# Nanobody variants against a Mucoromycotina thioredoxin-like protein

Target, a thioredoxin-like protein from Mucoromycotina: MSFRPPKTLPILSLFHSAKIPQSRAAFELLQHKQRRPDGGDAYRLDIIDEQEPPTKDQLRQIAEFLPAKGQESPWRRMVKPEAPFQDGSEVAKLLHDQPSLLQRPLVVDWSLGRAAIGQPNLDDIQSLISERLQQKD

Starting nanobody, numbered sequentially along its chain: EVQLVESGGGLVQPGRSLTLSCAASGSIFYYYAVGWYRQAPGKQRELVAAIWQGTINYADSVKGRFTISRDNAKNSIYLQMNSLRPEDTALYYCARAISYFSDRVYWGQGTQVTVSS

Backbone model:
Amino acid sequence: MSFRPPKTLPILSLFHSAKIPQSRAAFELLQHKQRRPDGGDAYRLDIIDEQEPPTKDQLRQIAEFLPAKGQESPWRRMVKPEAPFQDGSEVAKLLHDQPSLLQRPLVVDWSLGRAAIGQPNLDDIQSLISERLQQKD
Amino acid sequence: EVQLVESGGGLVQPGRSLTLSCAASGSIFYYYAVGWYRQAPGKQRELVAAIWQGTINYADSVKGRFTISRDNAKNSIYLQMNSLRPEDTALYYCARAISYFSDRVYWGQGTQVTVSS
Repeated sequence: MSFRPPKTLPILSLFHSAKIPQSRAAFELLQHKQRRPDGGDAYRLDIIDEQEPPTKDQLRQIAEFLPAKGQESPWRRMVKPEAPFQDGSEVAKLLHDQPSLLQRPLVVDWSLGRAAIGQPNLDDIQSLISERLQQKD
Repeated sequence: EVQLVESGGGLVQPGRSLTLSCAASGSIFYYYAVGWYRQAPGKQRELVAAIWQGTINYADSVKGRFTISRDNAKNSIYLQMNSLRPEDTALYYCARAISYFSDRVYWGQGTQVTVSS
């Protein structure tokens, strides 16, 4: 049985790597934006160690949450270009065996159904955060 | 790797108080759900109290008697146990979730609390 405090705010997960400058920058950005001007928090921030890949079910959700970017599949976008695979069904095992192959930083807003990858820059992550901050309550 | 070290357990009489401490190596507790579980002989391990980013949860059996707190600078959490009862006798474990959604946790070794006349 896992323990969890009850949810009182939306949760944003950051799949993080401290070795990656963009991921450290994304972490700082998420920390900075967390506090609303009125003193409350806009979201809870869940930091996920690079040793912990997304589960199979999470990967399906993230693939649905990622916005369209040209012709590239969301599965291809989530995984580093050097990783070989034919389709999304292979990605869970691939990342279980080599978690470092996940593109990081990866930010997920589970309540709003949004995801953003911070490679090559943080523009998509900034947009994700802005959308969250515009939500009422 | 995260290591959790509990301290503060002991033998006490009913009605007395104890404070348990848990220190973690190398981790920032604030961003992880952390807390205390306990296991009495022959029973399942049960949640006592947990804290995550300003949200605290207590088991009904300890509400009003136990208080969880956190010191981020020392990477530590505490459990203040007041008005102890014989049914609070258990091995108390510090735990840190691997992430909010994960079923997996890091566990400490446990510290024994015995409440007896």

All structures here are computer models, and all binding effects are predicted from them rather than measured.

## Candidate 1

How would the nanobody change Tyr31Phe alter the interaction with the target?

Result: It is predicted to weaken it. In the parent, the best design so far, CDR1's Tyr31 rests against target Phe27, Gln31, Leu45 and Ile47 and hydrogen-bonds to Gln31. Phenylalanine keeps the ring but yields no reliable binding geometry, suggesting that the hydroxyl matters.

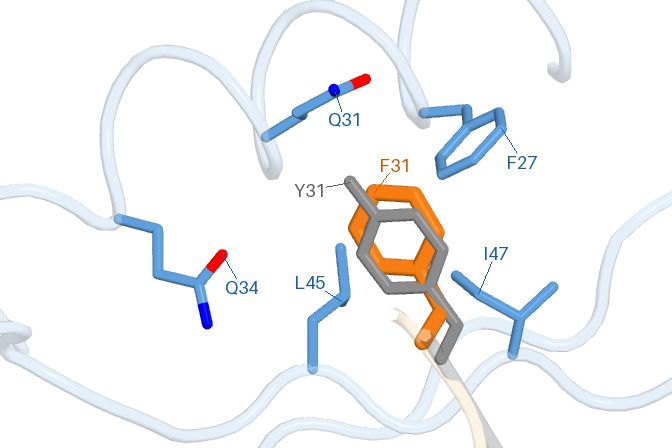
Tyr31Phe near target Phe27, Gln31 and Gln34, with the old side chain gray, the new orange and target residues blue. Here and below, any dashes link polar atoms that lie close in one sampled model; the discussion ignores those that don't recur across predictions.

## Candidate 2

Would Tyr100Trp help or hurt the interaction?

Result: Hurt, by prediction. CDR3's Tyr100 sits among target Arg4, Lys7, Ile11 and Asp46 and hydrogen-bonds to the Pro5 backbone. The variant cannot be placed with confidence; tryptophan may be too bulky, and it lacks the hydroxyl.

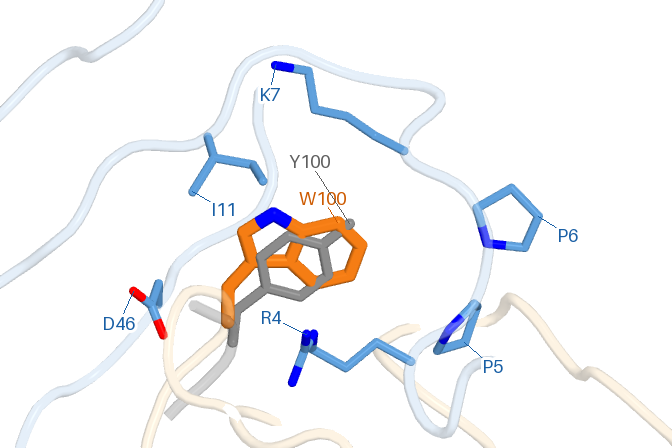
Tyr100Trp beside target Arg4, Pro5, Ile11 and Asp46.

## Candidate 3

For Gln53Asn, in which direction does binding move, if any?

Result: Downward: modelled binding deteriorates. CDR2's Gln53 hydrogen-bonds to target Gln34 and the Leu45 backbone. Asparagine, one carbon shorter, may not reach both, though the variant's placement is uncertain.

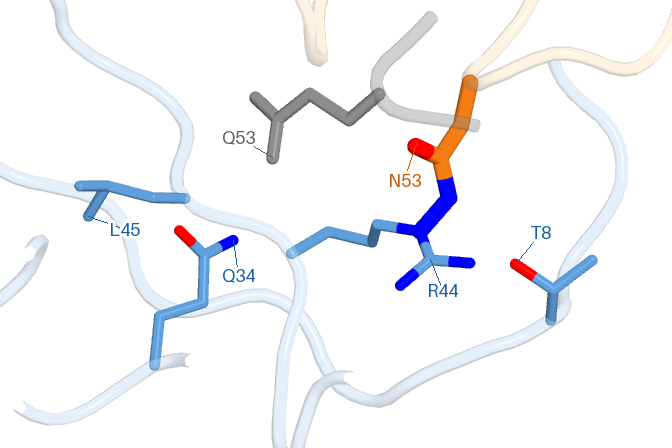
Gln53Asn with target Gln34, Arg44 and Leu45.

## Candidate 4

Does Asn57Ile + Ser99Arg reduce affinity for the target?

Result: Yes, predicted affinity decreases. CDR2's Asn57 has no consistent contact, while CDR3's Ser99 grazes target Asp46 and Ile48. Arginine might crowd that spot, but no dependable complex emerges, and neither change can be singled out.

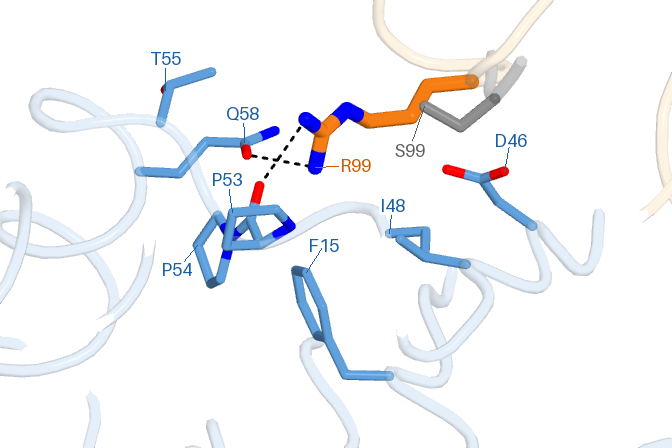
Ser99Arg near target Asp46 and Ile48.

## Candidate 5

What is Ile51Phe likely to do to binding?

Result: Diminish it, according to the model. CDR2's Ile51 makes no lasting target contact and the variant has no clear docking position, so contacts do not explain the loss.

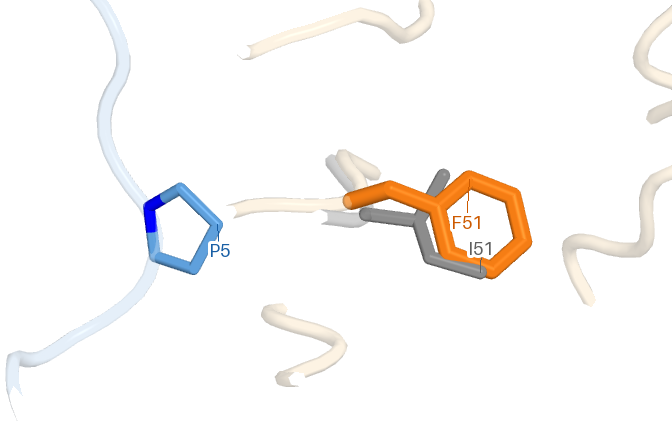
Ile51Phe overlaid on the parent's pose, near target Pro5.

## Candidate 6

How would Arg96Trp affect the interaction?

Result: It is expected to weaken it. CDR3's Arg96 only brushes target Phe3, and the variant's binding geometry is unresolved. A bulky ring at the loop's base might disturb its shape.

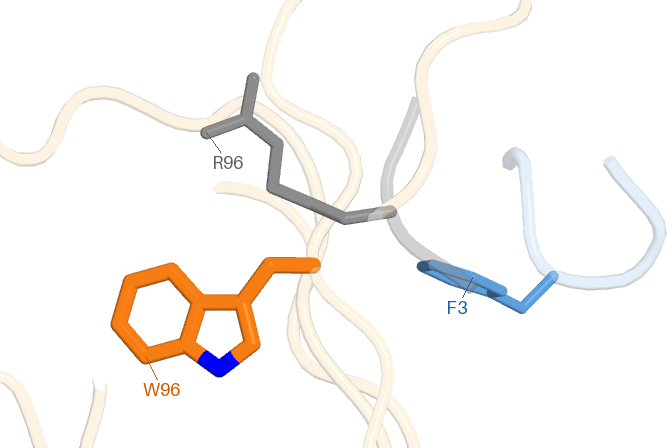
Arg96Trp beside target Phe3.

## Candidate 7

Would Val34Met + Thr55Glu help or hurt?

Result: Help, the model predicts, and this candidate becomes the parent. In CDR1, methionine skims target Phe3 just as valine does. In CDR2, Thr55 touches target Pro5 and Pro6 and hydrogen-bonds to Arg44. Glutamate instead forms a salt bridge with Arg44, lies along Pro5, Lys7 and Thr8, and hydrogen-bonds to Thr8's side chain and backbone.

Binder Ala50 and Asn57 also gain contact with target Pro5, while binder Gln53 loses its backbone hydrogen bond to Arg44. A longer, acidic side chain plausibly suits this basic patch, though neither change is tested alone.

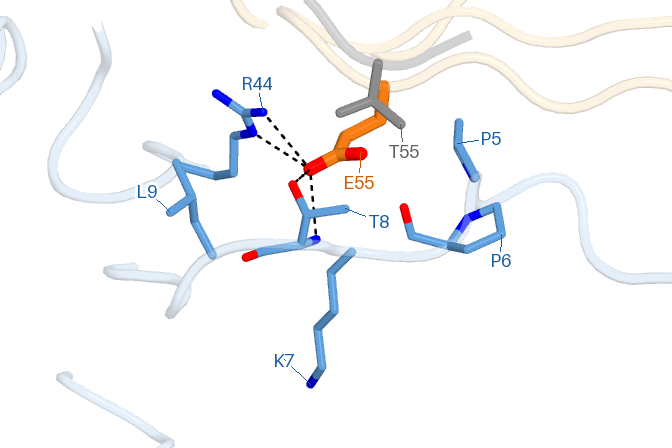
Thr55Glu among target Pro5, Lys7, Thr8 and Arg44.

## Candidate 8

Which way, if any, does Asp103Glu shift binding?

Result: Neither way appreciably, as computed. CDR3's Asp103 makes only slight contact with target Arg4, whereas glutamate forms a salt bridge. The cost of shedding water and fixing a flexible side chain may offset that gain. The parent keeps aspartate.

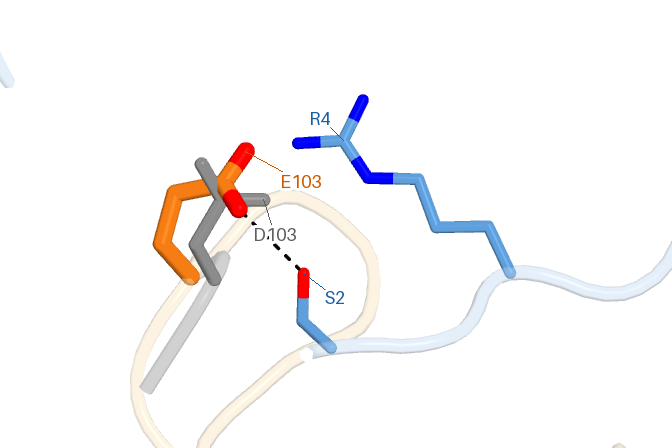
Asp103Glu near target Ser2 and Arg4.

## Candidate 9

Does Tyr100Glu lower the binder's affinity?

Result: Yes, predicted affinity falls sharply, with no trustworthy bound arrangement. The change removes the ring lying against target Arg4, Ile11 and Asp46, and the added negative charge may repel Asp46.

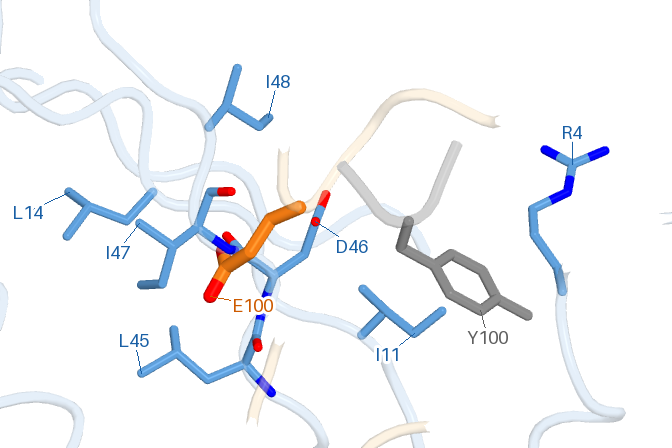
Tyr100Glu overlaid on the parent's pose, with target Arg4, Ile11 and Asp46.

## Candidate 10

What is the likely effect of Tyr31Leu + Ile98Tyr?

Result: Greatly diminished binding is predicted. Leucine removes the ring and hydroxyl that binder Tyr31 presents to target Phe27 and Gln31, while tyrosine replaces a CDR3 isoleucine touching target Glu52. The model settles on no convincing complex, and this pair alone cannot show which change is responsible.

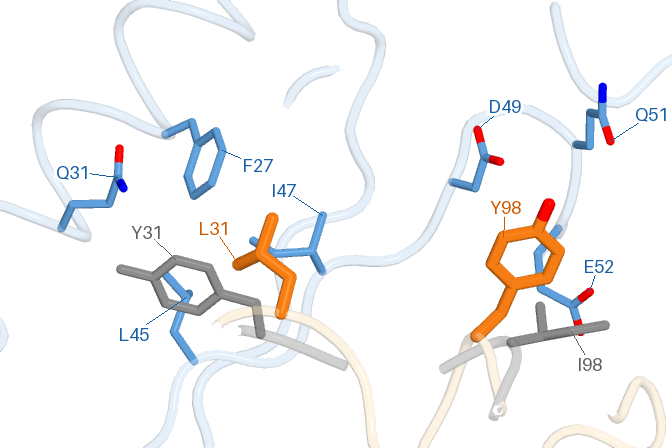
Tyr31Leu + Ile98Tyr overlaid on the parent's pose, with target Phe27, Gln31 and Glu52.

## Candidate 11

How would Ile56Glu alter the interaction?

Result: It is predicted to leave it about the same. Either residue at this CDR2 position merely grazes target Pro5 and Pro6. Binder Ser102 gains a backbone hydrogen bond to target Arg4, while binder Ala50 and Gln53 lose some packing. The parent stays.

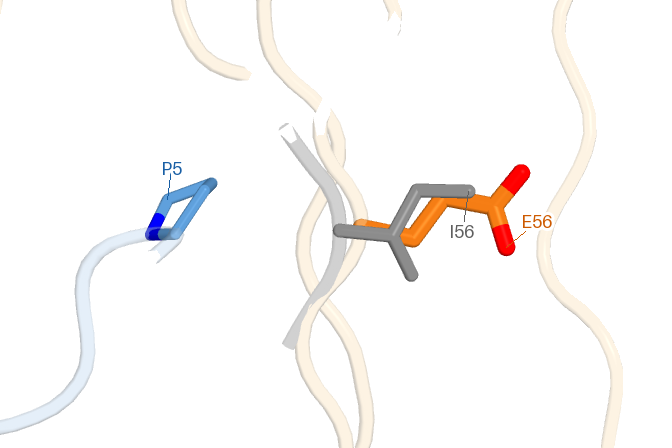
Ile56Glu near target Pro5.

## Candidate 12

Would Ile98Tyr alone help or hurt?

Result: Help, by prediction, and the change is carried forward. Ile98 rests against target Glu52, whereas tyrosine only skims Ile47, Gln51 and Glu52. Elsewhere in the binder, Ser102 now meets target Glu52, and Arg104 and Tyr106 hydrogen-bond to target Gln51, although Ala50 and Val105 lose contact with target Phe3.

The benefit may therefore be indirect, through a repositioned CDR3. It also points to Tyr31Leu as the liability in candidate 10.

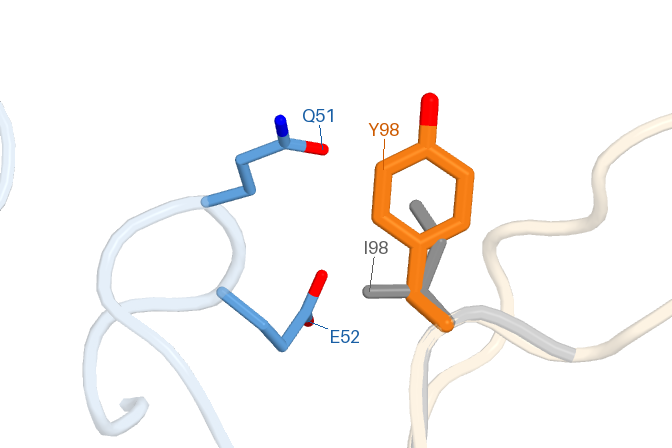
Ile98Tyr beside target Gln51 and Glu52.

## Candidate 13

For Tyr31Leu + Tyr32His, which way does binding move, if at all?

Result: Steeply downward in the model. Leu31 still touches target Phe27 and Ile47 but loses Gln31, Leu45 and the hydrogen bond this parent's Tyr31 makes to Gln34. Position 32 brushes target Ile47 either way. Binder Tyr30 gains a hydrogen bond to target Gln31, but CDR3 loses contacts with Gln51 and Glu52. Tyr31Leu is the likelier cause, though histidine may contribute.

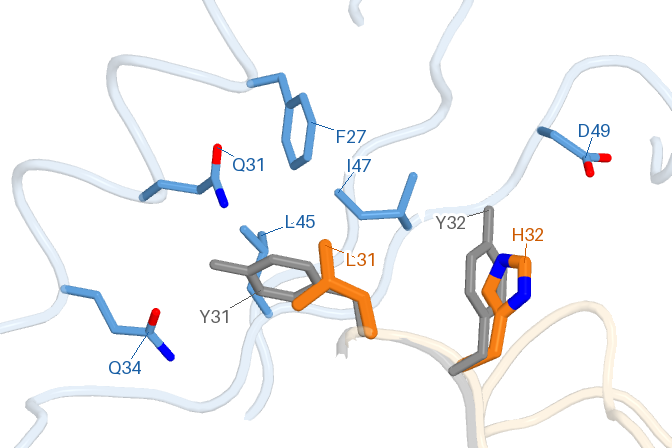
Tyr31Leu + Tyr32His with target Phe27, Gln31, Gln34 and Ile47.

## Candidate 14

Does Tyr100Gln reduce affinity?

Result: Yes, computed affinity drops greatly, and the variant cannot be reliably positioned. Glutamine can hydrogen-bond but probably cannot replace the ring against target Arg4 and Ile11. Because it is neutral, charge alone seems not to explain the losses at this position.

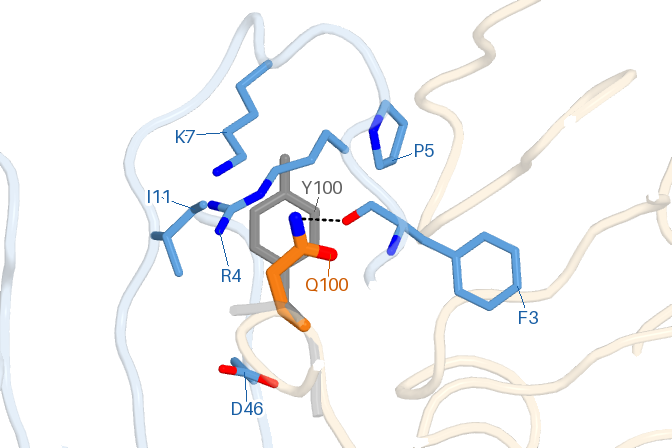
Tyr100Gln among target Arg4, Pro5, Ile11 and Asp46.

## Candidate 15

What is Tyr100Thr likely to do to binding?

Result: Diminish it greatly, the model predicts. Threonine touches and hydrogen-bonds to target Asp46 but gives up tyrosine's contacts with Arg4, Pro5 and Ile11. It appears too short to span the site, and new packing by binder Tyr32, Tyr98 and Ser99 does not compensate.

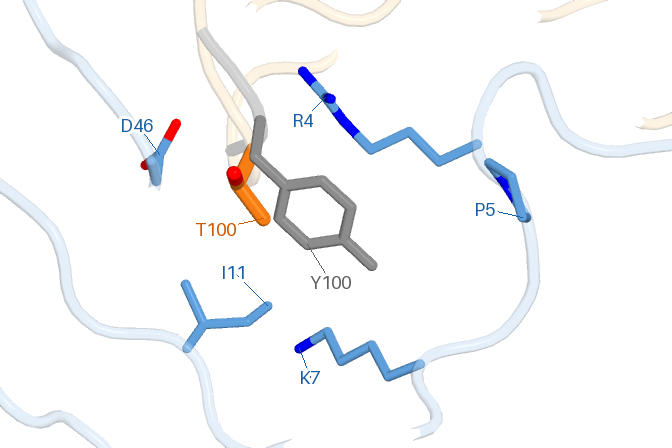
Tyr100Thr with target Arg4, Pro5, Ile11 and Asp46.

## Candidate 16

How would Phe101Gln affect the interaction?

Result: It is predicted to weaken it severely. This CDR3 position keeps its backbone hydrogen bond to target Arg4 but loses contact with Ile11 and Trp110. A polar amide is probably a poor substitute for a ring on that hydrophobic surface.

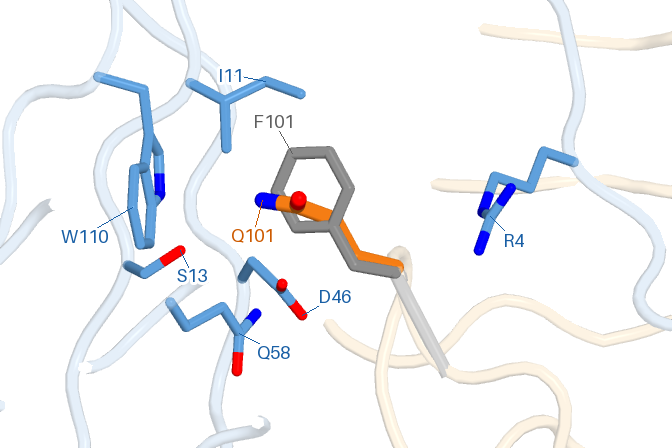
Phe101Gln near target Arg4, Ile11 and Trp110.

## Candidate 17

Would Ile56Thr help or hurt?

Result: Hurt, as modelled. Both residues make only glancing contact with target Pro5 and Pro6, so the cause may be indirect. Binder Tyr31 loses its hydrogen bond to target Gln34, and binder Glu55 and Ser102 lose packing against target Lys7 and Glu52, respectively.

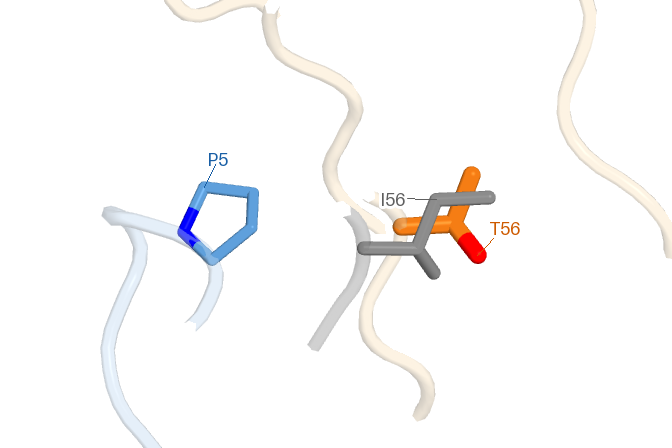
Ile56Thr beside target Pro5.

## What this target wants

Candidate 12 is the best overall, carrying Val34Met + Thr55Glu + Ile98Tyr. It is predicted to bind far better than the start, with moderate confidence in the modelled interface.

Its sequence: EVQLVESGGGLVQPGRSLTLSCAASGSIFYYYAMGWYRQAPGKQRELVAAIWQGEINYADSVKGRFTISRDNAKNSIYLQMNSLRPEDTALYYCARAYSYFSDRVYWGQGTQVTVSS

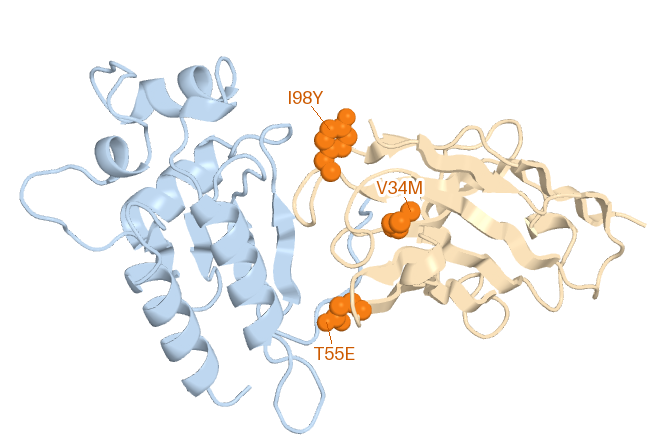
The final complex, with the target pale blue, the binder pale orange and the side chains from Val34Met + Thr55Glu + Ile98Tyr as orange spheres.

The predictions favor three aromatic anchors on the binder. Tyr31 covers target Phe27, Leu45 and Ile47 while hydrogen-bonding to a nearby glutamine. Tyr100 spans target Arg4, Pro5, Ile11 and Asp46, and Phe101 covers target Ile11 and Trp110.

Around these, they favor glutamine's reach at binder position 53, glutamate at 55 facing target Arg44 and Thr8 (tested only with Met34), and tyrosine at 98. Binder Trp52 and the residues surrounding target Phe3 (Ala33, Tyr37, Ala95 and Ala97) also supply packing, but their preferences are untested.

The predictions argue against replacing the anchors, even with another aromatic at 31 or 100, and against shortening Gln53, adding bulky rings at 51 or 96, or placing threonine at 56. An extra salt bridge, as with Asp103Glu, need not improve predicted binding.